Student: The target is a bacterial general stress protein with an FMN-binding split barrel domain.

Target sequence: MDQHINEQANIDRIWEIIEKARVCMMATHFSEGMRVRPMEALPERDENVIYFLTDKRGLKDDEVEIRPEVYLTFVYPNENVYLALTGEAFVSRDPECARALWDRQQDGWLSGPDDPNLMAIRVELWRAEMWDGPLNCAVADFQFAKARLFGIKANLGETDKVTVELF

Starting binder: GFFPFYVDFNFKVSPEELIFLLMYLAIFAQDFIKEARERKLEDEEEREEFMEKAEKEMKKELEKRLEELEEEES

A model of the two together, with the target as the first chain:
Amino acid sequence: MDQHINEQANIDRIWEIIEKARVCMMATHFSEGMRVRPMEALPERDENVIYFLTDKRGLKDDEVEIRPEVYLTFVYPNENVYLALTGEAFVSRDPECARALWDRQQDGWLSGPDDPNLMAIRVELWRAEMWDGPLNCAVADFQFAKARLFGIKANLGETDKVTVELF
Amino acid sequence: GFFPFYVDFNFKVSPEELIFLLMYLAIFAQDFIKEARERKLEDEEEREEFMEKAEKEMKKELEKRLEELEEEES
Repeated sequence: MDQHINEQANIDRIWEIIEKARVCMMATHFSEGMRVRPMEALPERDENVIYFLTDKRGLKDDEVEIRPEVYLTFVYPNENVYLALTGEAFVSRDPECARALWDRQQDGWLSGPDDPNLMAIRVELWRAEMWDGPLNCAVADFQFAKARLFGIKANLGETDKVTVELF
Repeated sequence: GFFPFYVDFNFKVSPEELIFLLMYLAIFAQDFIKEARERKLEDEEEREEFMEKAEKEMKKELEKRLEELEEEES
């Protein structure tokens, strides 16, 4: 069968959705729980990474450093696609790293590339799960999301789900 | 880029439940993301007010969905 050929097409599609959606919800660990916030993705497909620029004042002191596992979800409502990525986050305190990414962002509230609060996060991707459901008002639809919460184990293993290892 | 809002939680969830809840939050947050872009939120007081509203609404929706999951288990 042609699943390996489709695997490359799925990888291409995953990176296309990252670029089109541009903004994801990022979930990170800290000592007392998890923090979730919207973040603009700056993808680097050749490195299998996504970079982010953030305001260091919005990070908890132990965020990502105690547990570097990070979860990113992209929703592209125009095509009803849901993308869940897992990976490992690394916080960079190198101002040159953050400055090099500055011109790529479209959503920023800091004063410039030399702002002392500017910080970069590098996420090395481990795994992607994609739900592509244009046929049945799929993954991005609120009613589909509600139904999946109640039947999550069964639906995550269905035919419309694609899981890809991103090493 | 970042947006001036977030939600914190400490509920225990399975990995599949976490992914679903994050998908829900991503859908729900789309209106807040759009509003943040349109308002630019250059004034610090306006940013704080927006962040408090967004965080409160997102946490309320997250807790509502988790309660629905717990009721199913009962």

Tutor: All structures and binding outcomes here are computed predictions, not laboratory measurements.

Student: How does the binder mutant D8E+M23Y+K40G+E72A fare? D8 touches target F30 and R35, M23 touches target Y82, and K40's backbone hydrogen-bonds to target W109.

Tutor: It scores far below the starting baseline. Y23 reaches more of the target, including W131, but E8 loses target F30 and G40 loses the hydrogen bond. Those losses may outweigh the gain.

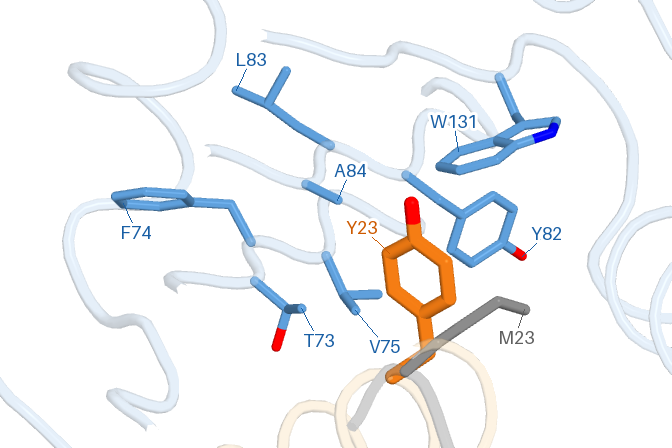
Binder M23Y near target Y82 and W131, with the old side chain gray, the new orange and target residues blue. Throughout, dashed lines are the polar contacts of just the one model drawn; the text counts only contacts that most of the models share.

Student: And Y6L+F20G+M23F+L69V? Y6 lies against target R35 and R37, and M23 against target Y82.

Tutor: The modelled interface deteriorates. F23 spreads across target Y82, L83 and W131, but the binder shifts position. Glycine may destabilize its first helix, though no substitution is isolated.

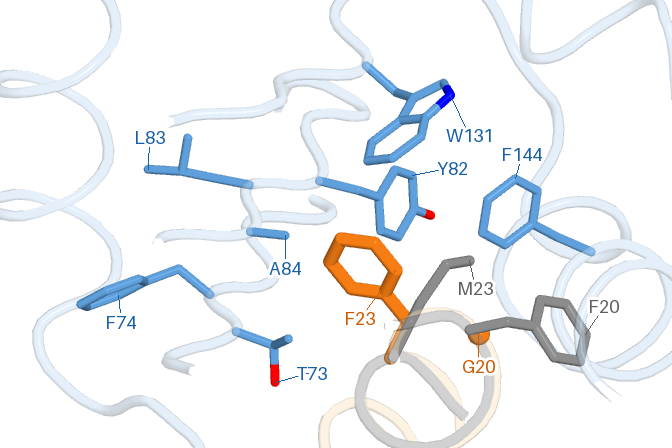
Binder M23F+F20G near target Y82, W131 and F144.

Student: What about F2I+P15E+D31K+E73R? Only F2 has steady partners, target T54, D55 and W109.

Tutor: This scores above the baseline and replaces it. E15 rests on target Y71 and forms a salt bridge with target R127, while I2 only grazes the surface and K31 and R73 make no lasting contact. The new charge pair plausibly helps, but all four substitutions carry forward together.

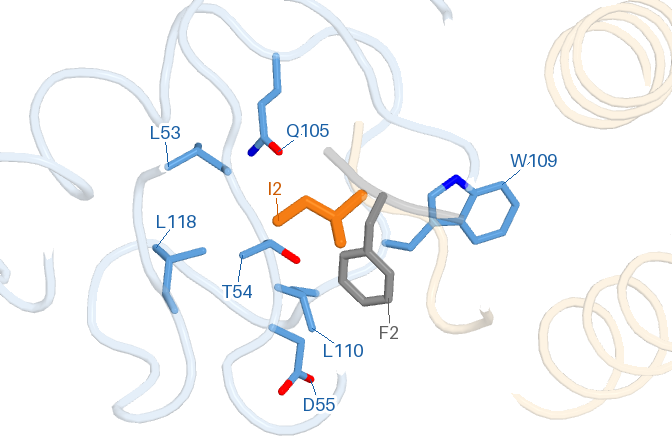
Binder F2I near target T54, D55 and W109.

Student: In Y6T+K12R, the original tyrosine touches target R35 and G58, and the lysine brushes target E32. What happens?

Tutor: It scores below the baseline. T6 touches target R35 and R37 but not G58, and R12 finds no steady partner. Threonine may lack the ring's reach.

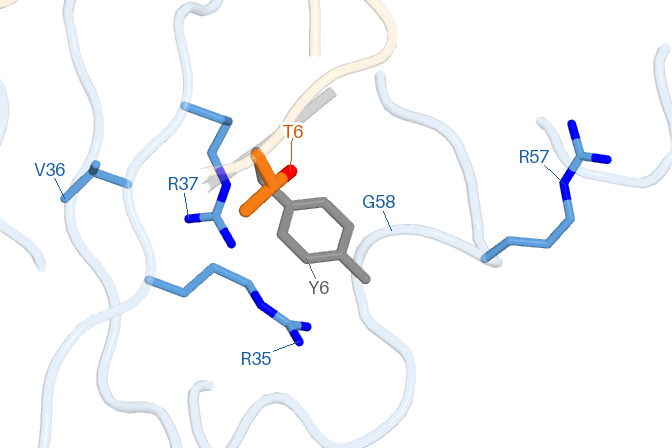
Binder Y6T near target R35, R37 and G58.

Student: And F9R+N10V+L25Y+E72F? The old residues contact target M34, E32, M25 and L149, respectively.

Tutor: The modelled interface deteriorates sharply. R9 keeps the backbone pairing with target M34 but stops packing against it, and V10 loses the hydrogen bond to target E32. Weakening this strand region may outweigh the contacts of Y25 and F72.

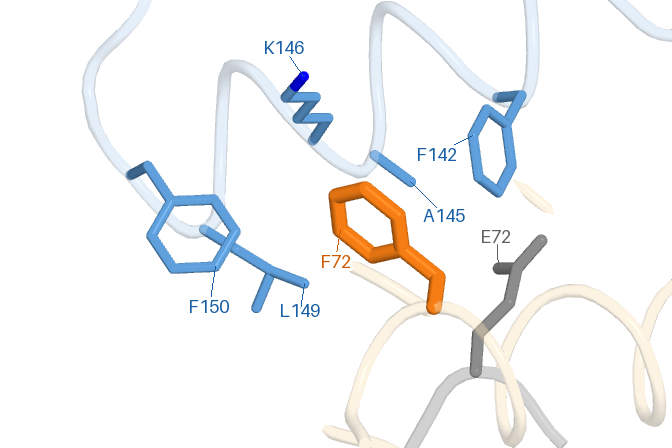
Binder E72F near target A145, L149 and F150.

Student: What of N10F+F20M+L22V+A36L? N10 hydrogen-bonds to target E32, F20 skims target R148, and L22 nestles among target M25, A27, V36, Y71 and T73.

Tutor: It scores about level, so the baseline stays. V22 keeps those partners except Y71, and F10 lies against target F30 and E32. A smaller aliphatic residue seems tolerable at binder position 22.

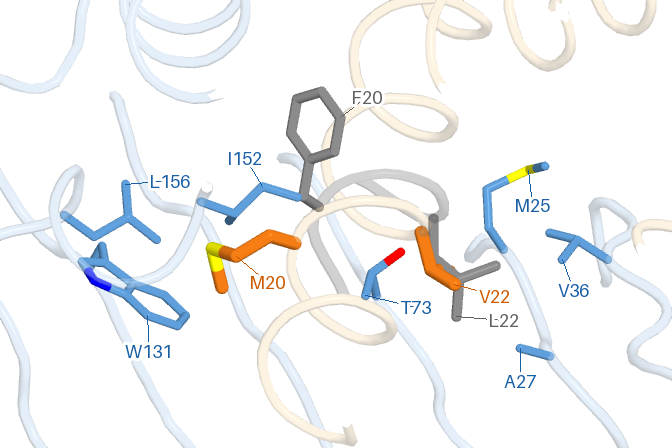
Binder L22V+F20M near target A27, V36, T73 and W131.

Student: How about G1S+Y6L+F9M+M23N? On the target, G1 grazes M39 and D107, Y6 meets R35 and G58, F9 meets M34, and M23 touches T73, Y82, W131 and F144.

Tutor: That scores far below the baseline. S1 gains backbone hydrogen bonds to target L53 and T54, but N23 touches only target V75 and Y82. A polar amide probably suits this largely nonpolar patch poorly.

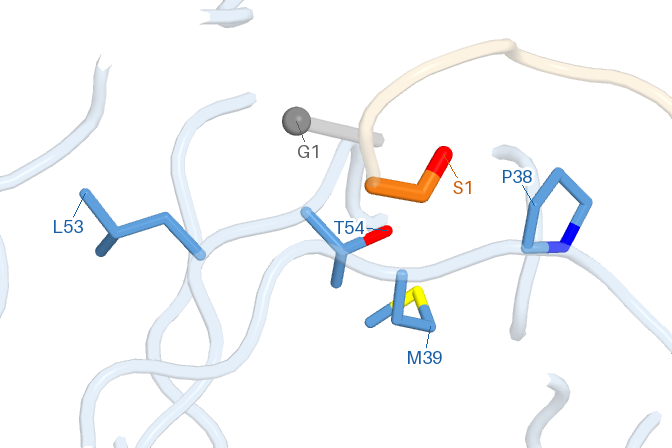
Binder G1S near target L53 and T54, with the old binder overlaid on the new pose.

Student: And I2L+F20N+L22F+A26V? I2 and F20 touch the target lightly, L22 sits by target A27 and Y71, and A26 meets target M25 and V75.

Tutor: The modelled interface deteriorates greatly. L2 gains packing around target P38, but F22 loses target M25 and Y71, and binder E15 loses its salt bridge. Extra bulk at 22 and 26 may unseat the helix.

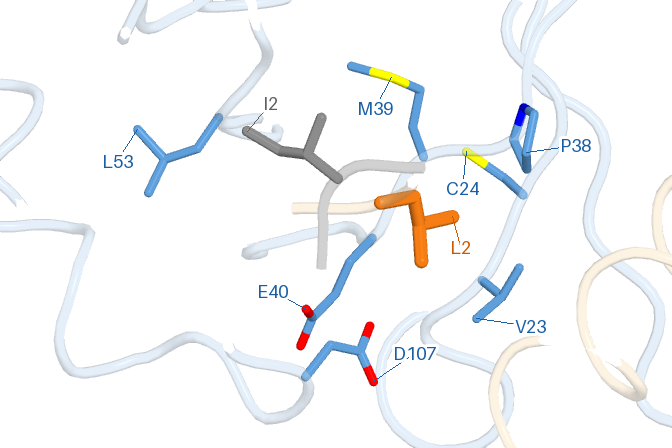
Binder I2L near target V23, P38 and M39.

Student: What does L22F+L41D do? L22 occupies that same target pocket, while L41 has no steady partner.

Tutor: It scores far below the baseline. F22 trades target M25 for M34, while binder L18 and I19 lose target A27 and A84, respectively. The ring probably disturbs neighboring packing, although D41 could contribute.

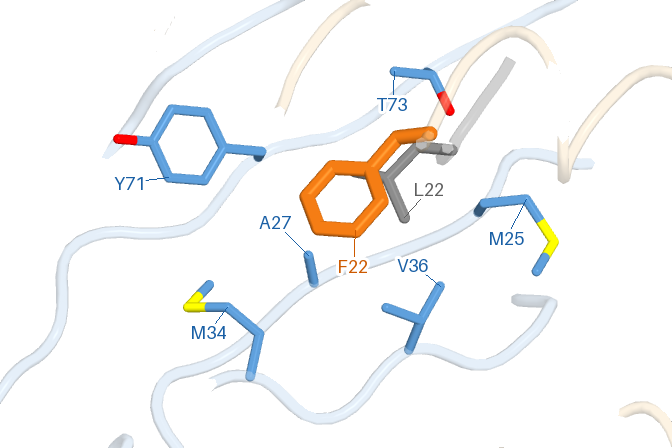
Binder L22F near target M25, M34 and Y71.

Student: And L22M+L25W, where both leucines touch target M25?

Tutor: The result is far below the baseline. M22 adds target M26 and L72, and W25 adds target V36, yet binder E15 and E16 lose their salt bridges. Larger side chains may gain local contacts at the expense of overall fit.

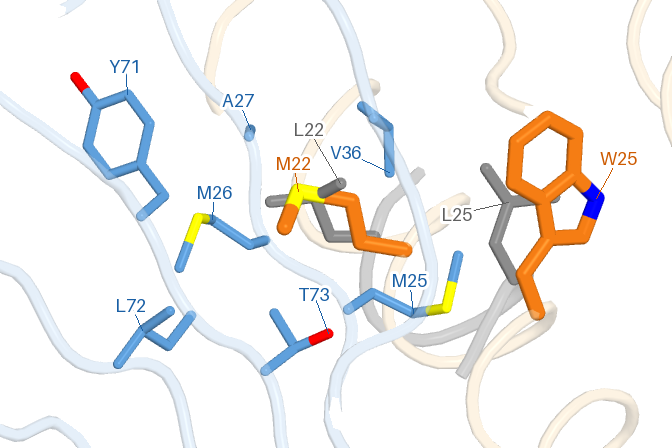
Binder L22M+L25W near target M25, V36 and Y71.

Student: How does G1L+F5E+E16D+F20L fare? F5 rests on target P38, E16 pairs with target K153, and G1 and F20 make glancing contacts.

Tutor: The modelled interface deteriorates. L1 forms a backbone hydrogen bond with target D107, but E5 leaves target P38 and D16 loses the salt bridge. Losing the ring against proline is one plausible cost.

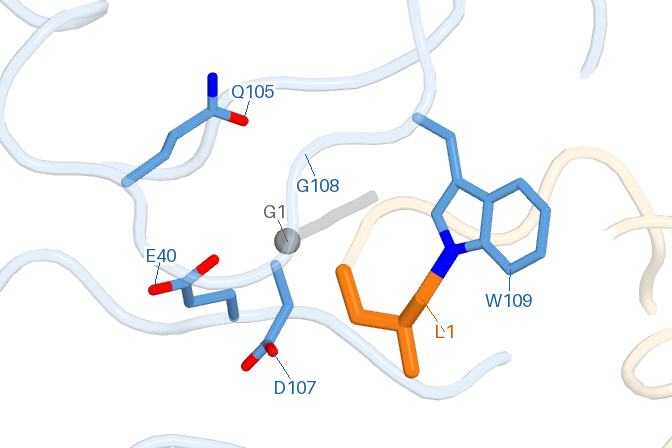
Binder G1L near target E40, D107 and W109.

Student: And I2V+D8N+R47L+M51F? D8 forms a salt bridge with target R35, while R47 and M51 lean on target W109, which I2 brushes.

Tutor: It scores far below the baseline. L47 and F51 still meet target W109, and N8 hydrogen-bonds to target R35 without the charge pairing. That may matter, but the contacts don't explain so large a drop.

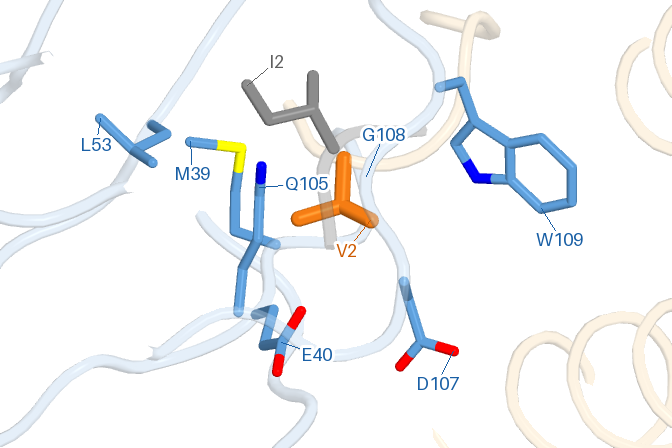
Binder I2V near target L53, D107 and W109.

Student: What about F5Y+L22W? F5 touches target P38, and L22's partners include target M25, A27 and V36.

Tutor: The modelled interface deteriorates severely. The binder shifts, Y5 moves to target T54, and W22 exchanges those partners for target A84 and R148. Tryptophan is probably too large for the pocket.

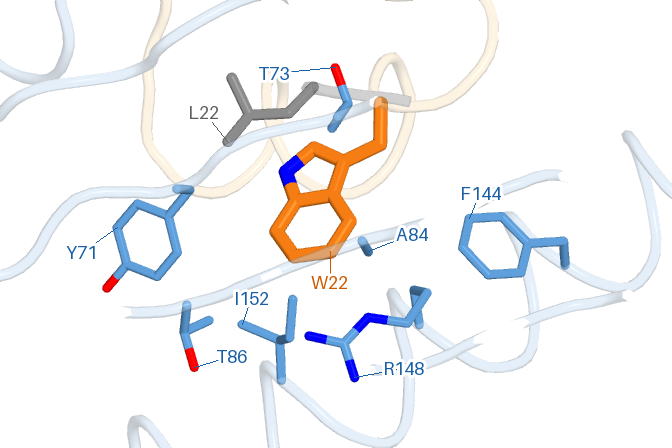
Binder L22W near target Y71, A84 and R148.

Student: And I2M+F20L? I2 skims the target loop at D107 to W109, and F20 skims target R148.

Tutor: The modelled interface holds about steady, and the baseline remains. M2 makes only light contacts, and L20 meets target A145. Binder E16 loses its salt bridge, suggesting that pair is dispensable.

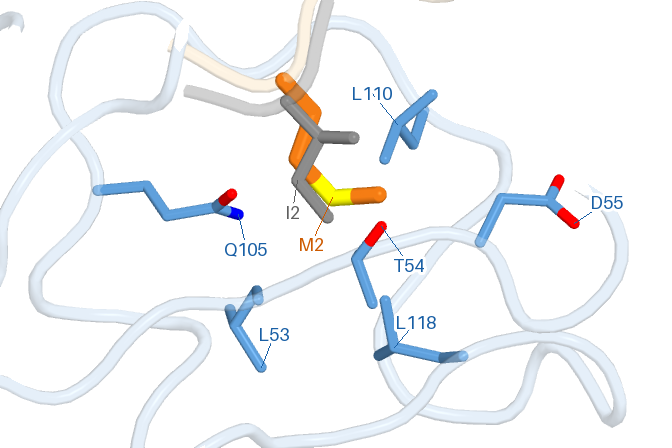
Binder I2M near target L53, T54 and L110.

Student: What happens with I2F+D8N? I2 brushes that same loop, and D8 touches target F30 and R35.

Tutor: This scores below the baseline. F2 settles against target L53, T54 and L110, while N8 again trades the salt bridge for a hydrogen bond. The lost charge may be responsible, though F2 could share the blame.

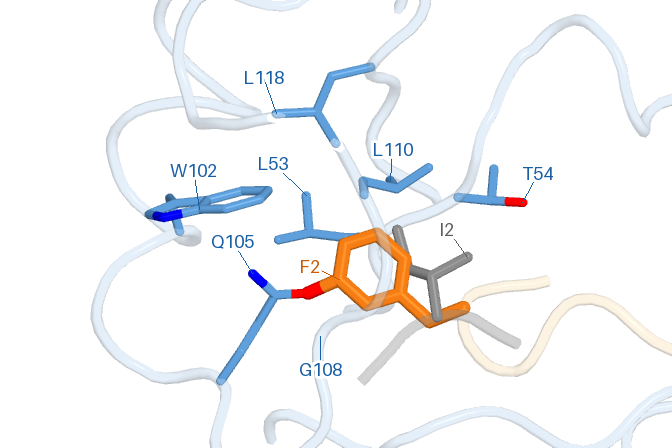
Binder I2F near target L53, T54 and L110.

Student: And M23F+E72A? M23 touches target T73, Y82, W131 and F144, and E72 touches target L149.

Tutor: The modelled interface improves, making this the baseline. F23 gives up target F144 but adds L83 and A84, while A72 grazes target F150. A nonpolar ring likely suits this aromatic patch. Still, each substitution also appears in an earlier, lower-scoring mutant, so neither earns sole credit.

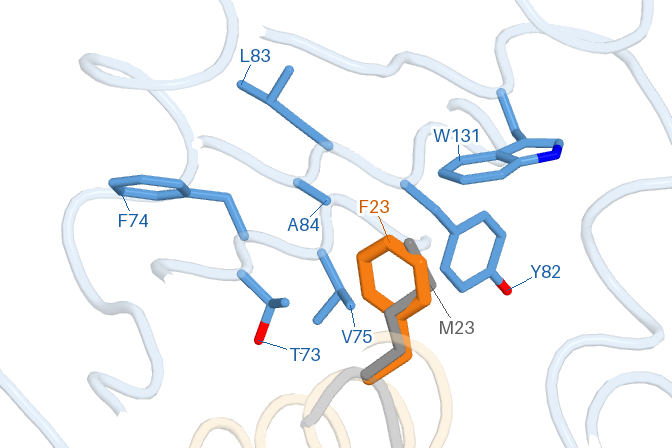
Binder M23F near target Y82, L83, A84 and W131.

Student: How about I2F+Y6D+E15P+L69I? I2 now meets target L53 and T54, Y6 meets target R35 and G58, and E15 meets target Y71 and R127.

Tutor: It scores below the baseline. D6 forms salt bridges with target R35 and R37, but binder D8 loses its own, and P15 has no steady partner. The aspartates may compete, compounding the loss of E15.

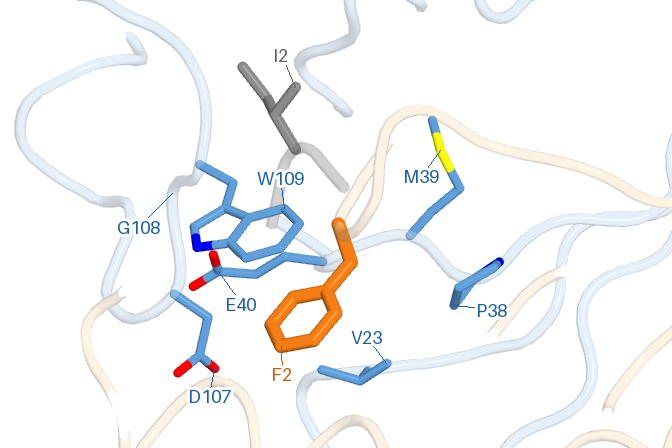
Binder I2F near target V23, P38 and D107.

Student: And E15F+I19M? E15 pairs with target R127, and I19 rests on target A84.

Tutor: The mutant scores far below the baseline. Both new residues touch target Y71, and M19 retains target A84, but the salt bridge disappears. Nonpolar contact apparently cannot replace it, though M19 may also fit poorly.

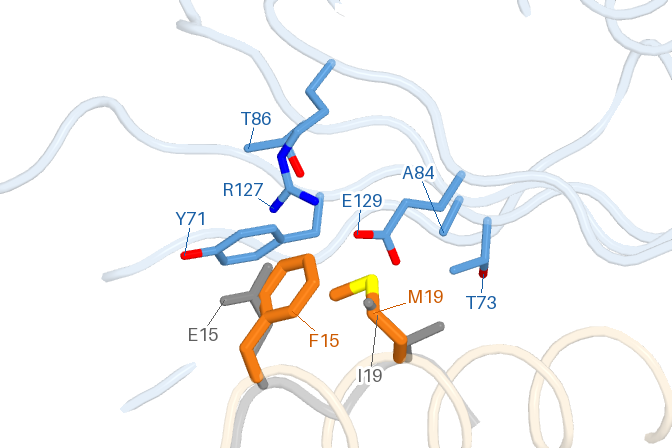
Binder E15F+I19M near target Y71, A84 and R127.

Student: Which design is best overall?

Tutor: The predictions favor the starting binder with F2I+P15E+M23F+D31K+E72A+E73R: GIFPFYVDFNFKVSEEELIFLLFYLAIFAQKFIKEARERKLEDEEEREEFMEKAEKEMKKELEKRLEELEEARS

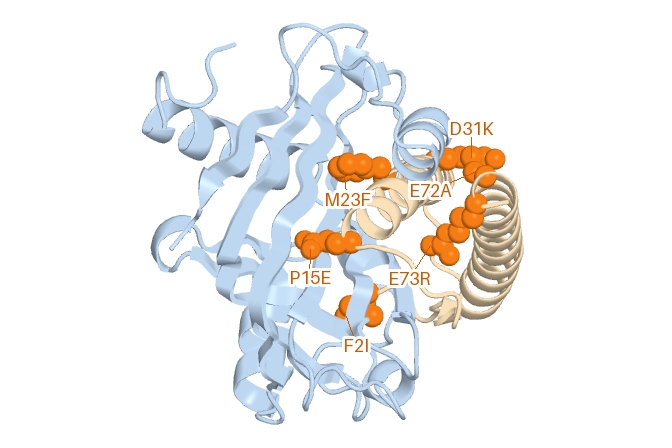
The final complex, with the target pale blue, the binder pale orange and substituted side chains as orange spheres.

Student: What does this target want from a binder?

Tutor: The predictions favor a short strand, with binder V7 and F9 pairing along target V36 and M34, beside a nonpolar helix face built from binder L18, I19, L22, F23 and A26. They prefer a compact aliphatic residue at 22 and phenylalanine at 23, against target Y82 and W131. They also favor aspartate at 8 facing target R35, glutamate at 15 facing target R127, and rings at 5, 6 and 9.

Because substitutions come in groups, these preferences are inferences. For predicted binding, avoid removing those acids, putting polar residues at 5 or 9 or asparagine at 23, and crowding position 22 with phenylalanine, methionine or tryptophan.